# A nanobody on the helical face of a Nocardia hydrolase

The surface this nanobody covers is largely helical, with exposed hydrophobic side chains lying among charged ones. It belongs to an alpha/beta fold hydrolase from Nocardia jiangxiensis, and the sequence shown may be just one domain. Every structure and every effect on binding described here is predicted by computation, not measured.

Target: MRFVLVHGGFHGAWCWGRTISELRQLGHDAIAIDLPGHGDRRDQRSTLSDRRDAIVEAVEPGDVLVGHSSGGYDITVAADVIPELLRHLVYLAASLPLEGRTLLEATGGALRVKRAMDRSRT

Starting nanobody (VHH): QVQLVQSGGGLVQAGGSLRLSCAASVRDYSVPLMGWYRQAPGKQRELVADITRGGSTNYADSGKGRFTISRDNAKNTVYLQMNRLKPEDTAVYYCHAFVYRDRTRKAWGQGTQVTVSS

Co-folded model of the target and the binder:
């Protein structure tokens, strides 16, 4: 699976380095993005639509979208645009930085991945 | 290649109205998001409004209350109704879409001039 990692407030793509390494060791792919106004994009305007678009632009079909803290809000808004492209949404409430052996190694082969929010608006 | 074809625009007096249309060249598929940006001389391109396939709308403050976005999912056509136009609405208006079909991720229309005379 490919994971798209979305940081929370006060953070950037830099916070995911160990998580990315460990996902790759488990046979998955991962990318981390900077939201507008953060990390390498710190000089950019950061409206909700700007953050939404940054996430949507990074998505490939079958991706798992992971949001940490306030990043959970941004992935929810992005998922409303392209729900059919996403495999799962994962909401992380844990504090960052995550220790490299922490959540993902503690899975012992079981990543704590929740099903994407139901996109079928019945 | 998915193409966005715009129509509408032109010259209008202040207080007047215009309706912009934009159609995506794709069949049997509802485009995930369609919307409008504008660019005035010497300014950066800015969002005006967009609408998802599910009908969720987003408006920039500059046109809120005066502009209404809508779409026809079967035709993949987005509309922008612009009322009570002001000289500061003068810009080139660009249709925009997130598509994800036929090797197209994003698309832009050709642009249409809207000129509002005082």
């Amino acid at each position: 699976m490919r994971f798209v990692l979305v940081h929370g407030g006060f953070h950037g793509a830099w916070c995911w380095g160990r998580t990315i390494s460990e996902l790759r060791q488990l046979g998955h792919d991962a990318i981390a993005i900077d939201l507008p106004g953060h990390g390498d994009r710190r000089d950019q305007r950061s409206t909700l639509s700007d953050r939404r678009d940054a996430i949507v632009e990074a998505v490939e079909p079958g991706d798992v979208l992971v949001g940490h803290s306030s990043g959970g809000y941004d992935i929810t808004v992005a998922a409303d645009v392209i729900p059919e492209l996403l495999r799962h949404l994962v909401y992380l409430a844990a504090s960052l930085p995550l220790e490299g052996r922490t959540l993902l190694e503690a899975t012992g082969g079981a990543l704590r991945v929740k099903r994407a929010m139901d996109r079928s608006r019945t | 290649q998915v193409q966005l074809v715009q129509s509408g625009g032109g010259l209008v007096q202040a207080g007047g109205s215009l309706r912009l249309s934009c159609a995506a060249s794709v069949r049997d598929y509802s485009v995930p998001l369609m919307g409008w940006y504008r660019q005035a001389p010497g300014k950066q391109r800015e969002l005006v409004a967009d609408i998802t396939r599910g009908g969720s709308t987003n408006y920039a403050d500059s046109g809120k209350g005066r502009f209404t976005i809508s779409r026809d999912n079967a035709k993949n056509t987005v509309y922008l109704q612009m009322n009570r136009l002001k000289p500061e609405d003068t810009a080139v208006y660009y249709c925009h879409a997130f598509v994800y079909r036929d090797r197209t991720r994003k698309a832009w229309g050709q642009g249409t001039q809207v000129t509002v005379s005082s």

Numbering runs sequentially along each chain, without an antibody scheme. Each variant is built on and compared with the running best, initially the starting nanobody.

## Around the target's Val81 and Arg52

The first variant changes the binder's Thr52 to Ser and Phe98 to Met. Thr52, in CDR2, rests against the target's Val81, while Phe98, in CDR3, lies across its Asp53, Val56 and Glu57. Predicted affinity falls sharply, and no reliable pose emerges. Losing either a methyl group or a flat ring could loosen the packing.

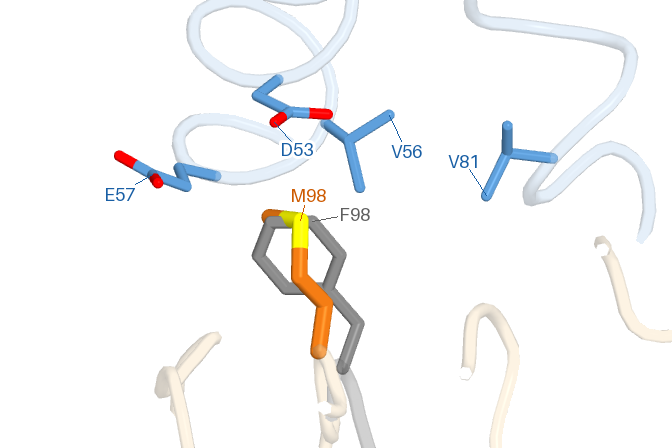
Phe98 to Met beside the target's Asp53, Val56, Glu57 and Val81, with the old side chain gray, the new one orange and target residues blue. Throughout, dashed lines are the polar contacts of just the one model drawn; the discussion ignores those that don't recur across predictions.

In CDR1, the binder's Tyr29, which has no consistent contact with the target, becomes Leu. The change is predicted to be neutral and is not kept. Leucine also stays clear of the target, probably explaining the indifference.

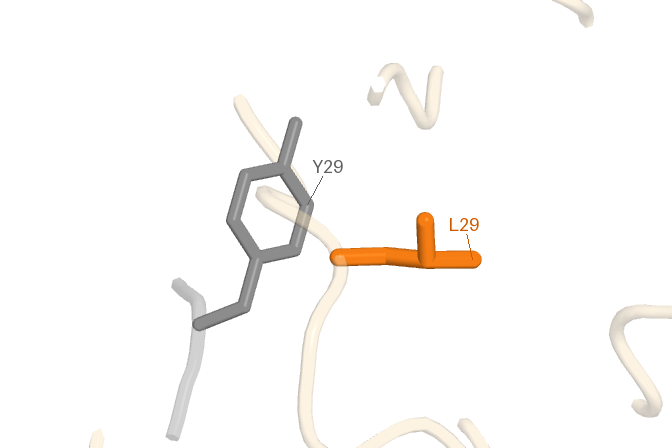
Tyr29 to Leu, with the old binder laid onto the new pose and no target residue near enough to draw.

Next come the binder's Leu33 to Asp and Arg105 to Lys. Leu33, in CDR1, leans on the target's Arg52; Arg105, in CDR3, has no stable partner. The variant underperforms badly in silico, and its placement is uncertain. Aspartate might seem suited to an arginine, but a charge may be costly where leucine supplied nonpolar packing.

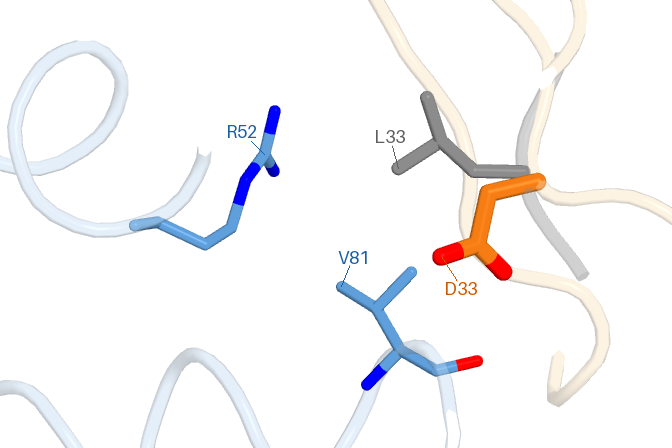
Leu33 to Asp, overlaid on the earlier pose, near the target's Arg52 and Val81.

Three binder changes follow: Tyr29 to Phe, Thr52 to Ala and Tyr100 to Ser. Tyr29 is free of the target, Thr52 meets its Val81, and Tyr100, in CDR3, sits on its Leu85. The result is a poorer predicted binder. Phe29 makes no lasting contact, Ala52 only grazes Val81, and Ser100 scarcely reaches the target's Pro61 and Leu85. The binder's Pro32 also loses Val81, and its Arg53 loses a salt bridge to the target's Glu84. The smaller side chains probably leave hydrophobic surface uncovered.

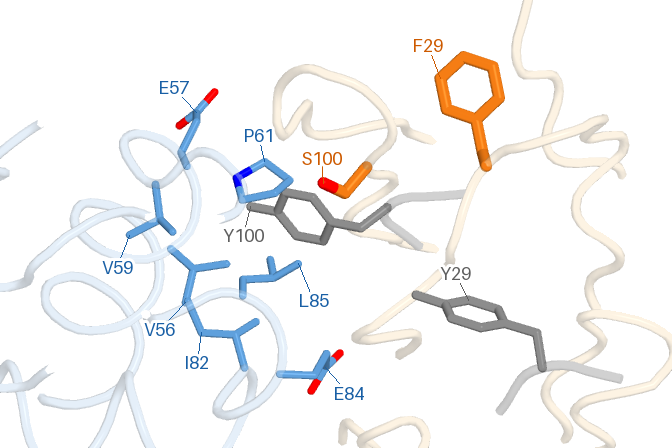
Tyr100 to Ser and Tyr29 to Phe, with target residues including Pro61, Ile82 and Leu85.

## The salt bridges of CDR2

The binder's Asp50 pairs with the target's Arg52, and the binder's Arg53 with the target's Glu84. Changing Asp50 to Tyr and Arg53 to Lys is predicted to be strongly deleterious, leaving no trustworthy pose. Lysine keeps its charge, so suspicion falls mainly on the lost carboxylate.

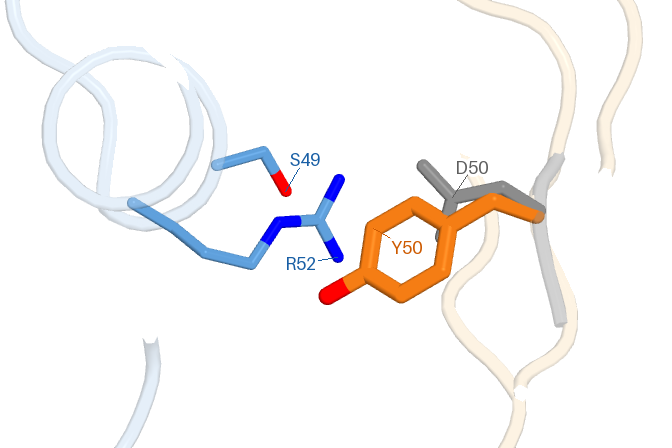
Asp50 to Tyr, overlaid on the earlier pose, beside the target's Ser49 and Arg52.

Another variant takes the binder's Asp50 to Gln and Tyr100 to Leu, altering the partners of the target's Arg52 and Leu85, respectively. It is predicted to bind much more weakly, with no settled position. Glutamine can hydrogen-bond but cannot balance arginine's charge, although losing the ring at 100 may also contribute.

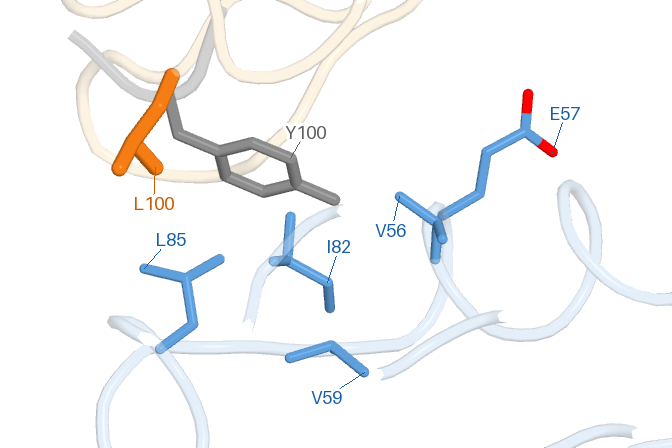
Tyr100 to Leu among the target's Val56, Glu57, Val59, Ile82 and Leu85.

## CDR3 along the target's Val56 and Glu57

The binder's Phe98, spanning the target's Asp53, Val56 and Glu57, changes alone to Gln. Predicted affinity drops steeply, and the model cannot place the nanobody with confidence. A flexible amide is probably a poor substitute for a broad nonpolar face over the valine and the acids' methylene groups.

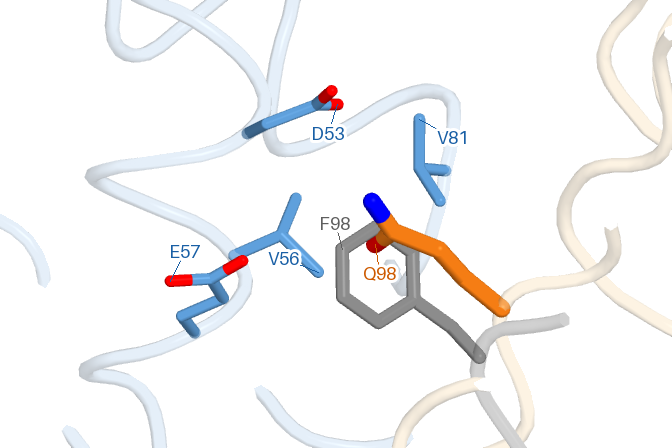
Phe98 to Gln near the target's Asp53, Val56, Glu57 and Val81.

Further along CDR3, the binder's Lys106 both lies against the target's Glu57 and forms a salt bridge with it. Changing Lys106 to His gives a poorer predicted binder with an uncertain pose. Histidine is shorter and mostly uncharged at neutral pH, so it presumably cannot sustain the pairing.

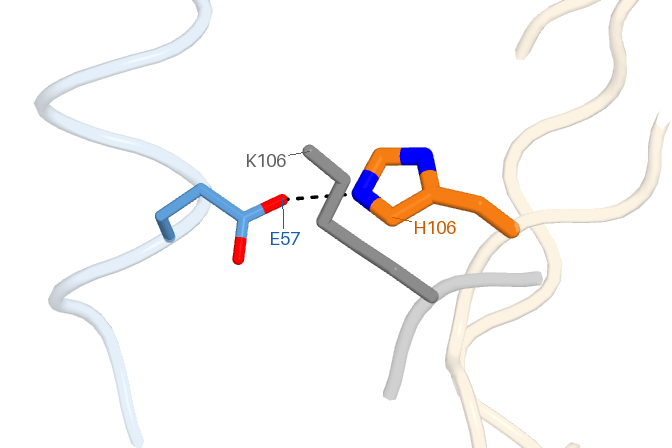
Lys106 to His beside the target's Glu57.

The binder's Lys106 to Asn puts a small amide in place of that same partner of Glu57. This variant underperforms by a wide margin in silico, without a dependable pose. Both replacements suggest that reach and positive charge matter here.

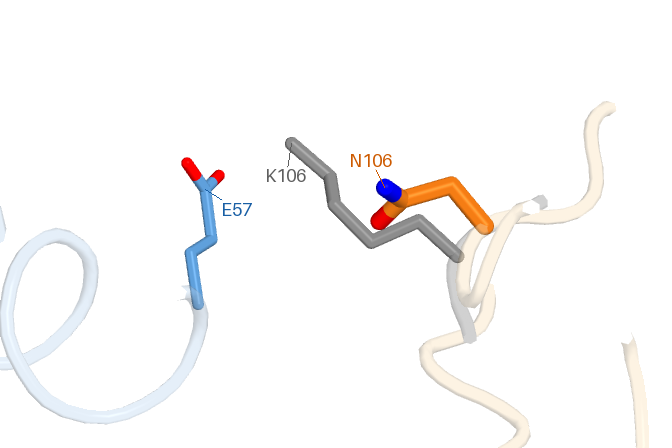
Lys106 to Asn beside the target's Glu57.

The binder's Ser56 and Asn58, in CDR2, hydrogen-bond to the target's Asp80 and Ser49, respectively. Ser56 to Leu and Asn58 to Asp are combined with Phe98 to Tyr, on the ring covering the target's Val56. Together they are predicted to be highly deleterious, and no convincing complex forms. Leucine cannot keep the serine's hydrogen bond, but the added charge or hydroxyl could also be responsible.

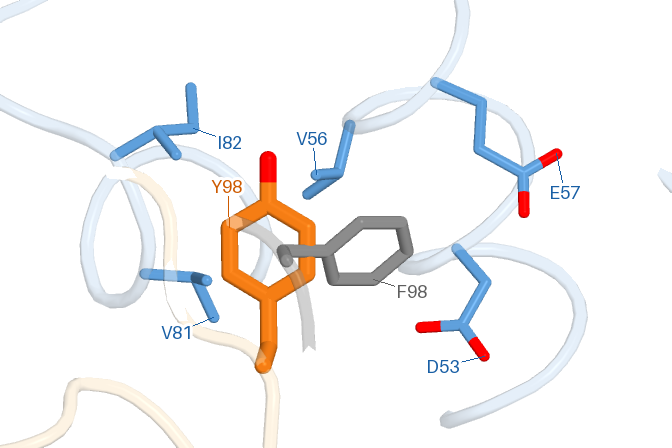
Phe98 to Tyr with the target's Asp53, Val56, Glu57, Val81 and Ile82.

## The patch around the target's Leu85

Changing the binder's Tyr100 to Phe removes just the hydroxyl from the ring on the target's Leu85. The variant is predicted to bind more tightly and becomes the running best. Phe100 contacts both Pro61 and Leu85 of the target, suggesting that this patch prefers a wholly nonpolar ring. The binder's Lys106 gains a salt bridge to the target's Asp53 but stops packing on Glu57. The binder's Arg53 loses its bridge to Glu84, and its Asn58 loses the hydrogen bond to Ser49.

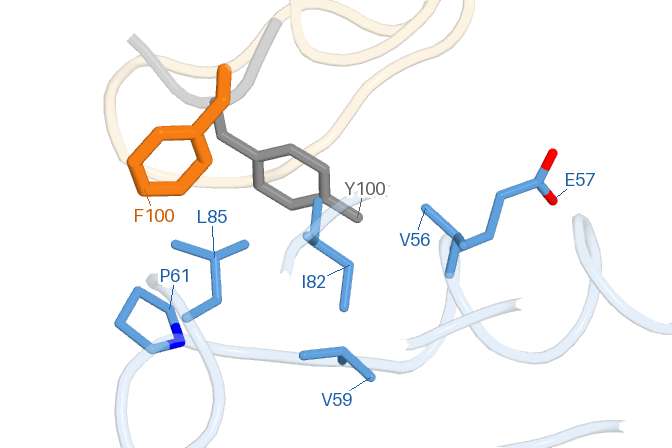
Tyr100 to Phe among target residues including Val56, Pro61, Ile82 and Leu85.

With Phe100 in place, the binder's Phe98 changes to Ser, removing the ring over the target's Asp53, Val56 and Glu57. This is a far poorer predicted binder, with no credible pose. Serine is probably too small and polar to cover that stretch of helix.

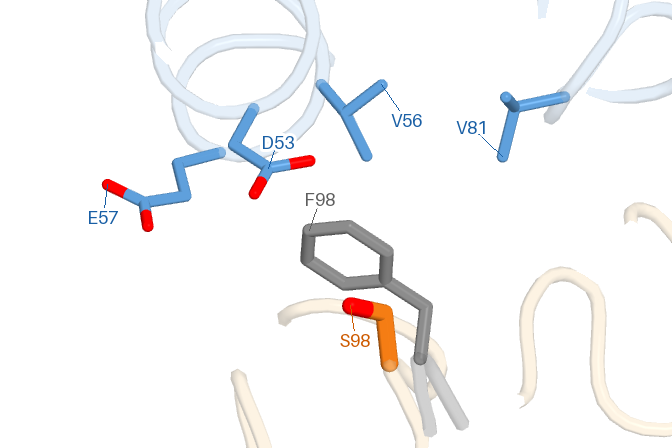
Phe98 to Ser near the target's Asp53, Val56, Glu57 and Val81.

The next variant combines the binder's Asn58 to Glu, Phe100 to Trp and Thr104 to Gly. Asn58 now only brushes the target's Ser49 and Arg52, Phe100 rests on Pro61 and Leu85, and Thr104, in CDR3, skims Val56, Ile82 and Leu85. Predicted affinity falls a long way, and the pose is unresolved. Tryptophan may crowd the patch, glycine may loosen the loop, or the new charge may be unwelcome.

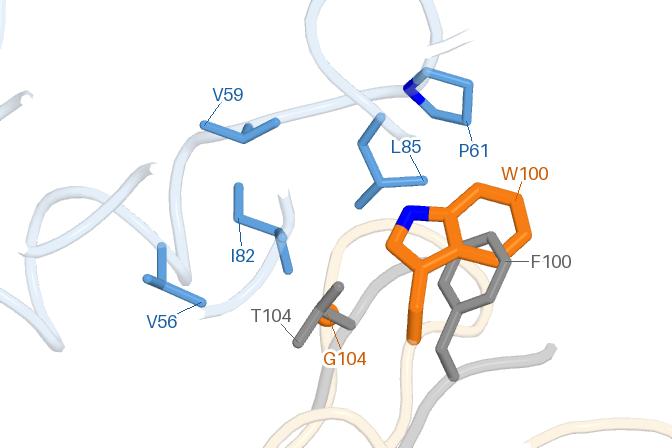
Phe100 to Trp and Thr104 to Gly, with the target's Val56, Val59, Pro61, Ile82 and Leu85.

## From the target's Asp80 across to Ser49

The binder's Pro32 to Lys, Thr52 to Lys and Arg53 to Asp come together. Pro32 sits against the target's Val81 and Ile82, Thr52 touches Val81, and Arg53 now lacks a regular partner. The variant underperforms in silico. Yet Lys32 contacts Ile82 and bridges to the target's Glu84, while Lys52 lies against and bridges to its Asp80. The binder's Asp53 stays free, its Thr104 gains the target's Val56, and its Ser56 loses the Asp80 hydrogen bond. Exposed salt bridges may not repay that loss and the lost packing on Val81.

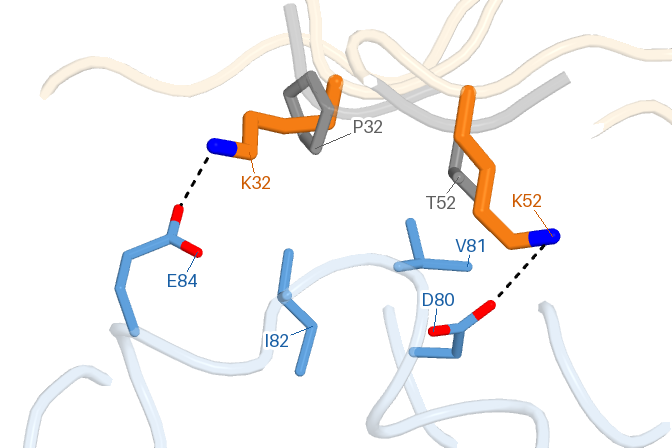
Pro32 to Lys and Thr52 to Lys beside the target's Asp80, Val81, Ile82 and Glu84.

Next are the binder's Arg53 to Ala, Ser56 to Thr and Asp102 to Tyr. Arg53 is unpaired, Ser56 hydrogen-bonds to the target's Asp80, and Asp102, in CDR3, grazes its Pro61. Predicted affinity rises, and all three enter the running best. Thr56 keeps the hydrogen bond, while Ala53 and Tyr102 make no persistent contact. The binder's Phe100 trades Pro61 for the target's Val56 and Ile82, its Arg105 hydrogen-bonds to the target's Glu57 backbone, and its Lys106 releases the target's Asp53. CDR3 may be seated better, but no single change can take the credit.

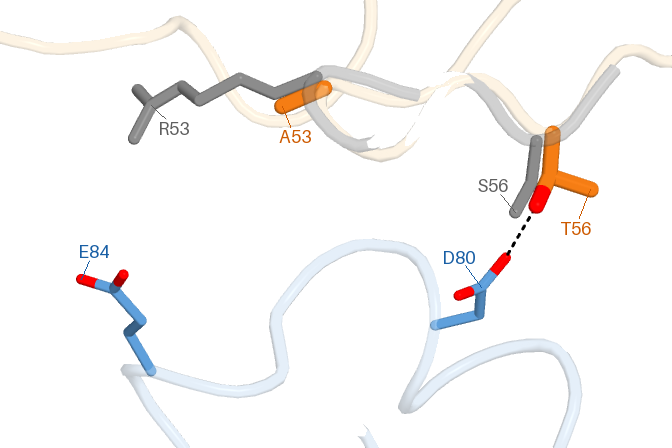
Ser56 to Thr and Arg53 to Ala, with the target's Asp80 and Glu84.

On this background, the binder's Thr52 goes to Ser and Phe98 to Leu, altering contacts with the target's Val81 and with its Asp53, Val56 and Glu57. The variant is predicted to bind far more weakly and has no well-defined pose. Hydrophobicity alone may not suffice at 98, though leucine, like methionine, is tested only alongside Ser52.

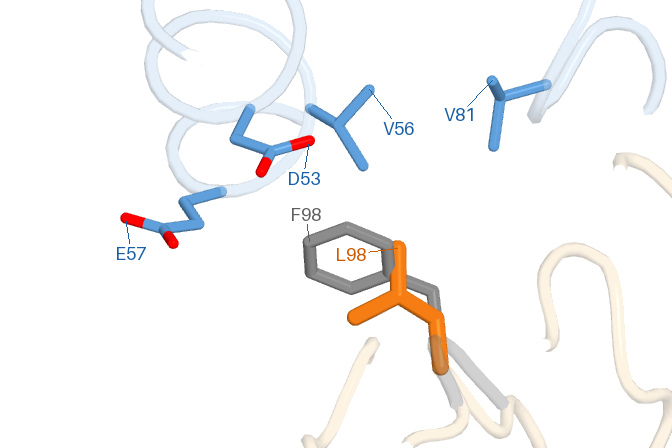
Phe98 to Leu near the target's Asp53, Val56, Glu57 and Val81.

The binder's Asn58, in glancing contact with the target's Ser49 and Arg52, becomes Leu, while its Thr104, now without a consistent contact, becomes Val. The pair outperforms the running best in silico and is kept. Leu58 packs against Ser49, and Val104 lightly touches the target's Val56, Ile82 and Leu85. The binder's Phe100 returns to Pro61, leaving Val56 and Ile82, and its Arg105 loses the backbone hydrogen bond. Nonpolar side chains may suit these margins better, though neither change is isolated.

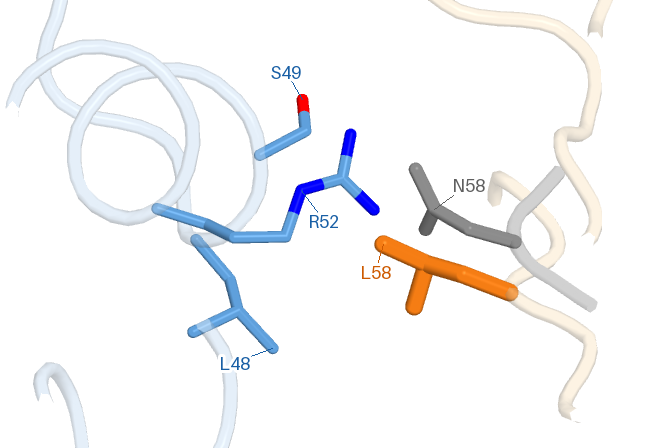
Asn58 to Leu beside the target's Leu48, Ser49 and Arg52.

## What the surface asks of a binder

That last variant is the best overall, a far better predicted binder than the start, with a confidently modelled interface. It carries Ala53, Thr56, Leu58, Phe100, Tyr102 and Val104.

Final nanobody: QVQLVQSGGGLVQAGGSLRLSCAASVRDYSVPLMGWYRQAPGKQRELVADITAGGTTLYADSGKGRFTISRDNAKNTVYLQMNRLKPEDTAVYYCHAFVFRYRVRKAWGQGTQVTVSS

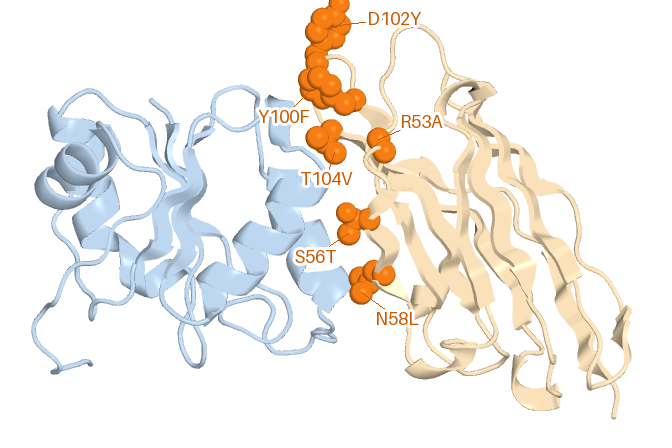
The final complex, target pale blue and binder pale orange, with side chains that differ from the start as orange spheres.

The predictions favor two phenylalanines in CDR3: Phe98 across the target's Asp53, Val56 and Glu57, and Phe100 on its Pro61 and Leu85. The binder's Pro32, Leu33 and Thr52 cover the target's Val81, and its Leu58 adds packing at Ser49.

Around this packing, they favor matched polar partners: the binder's Asp50 for the target's Arg52, Lys106 for its Glu57, and a small hydroxyl side chain at 56 for its Asp80. In the framework, the binder's Tyr37 hydrogen-bonds to the target's Asp53, and the two chains' Arg45 residues share a backbone hydrogen bond, though neither contact is tested.

The clearest things to avoid are a polar replacement for the binder's Phe98 and a shorter, neutral one for its Lys106. Combined changes also caution against neutralizing Asp50, shrinking Thr52, or trading packing on the target's Val81 for extra salt bridges.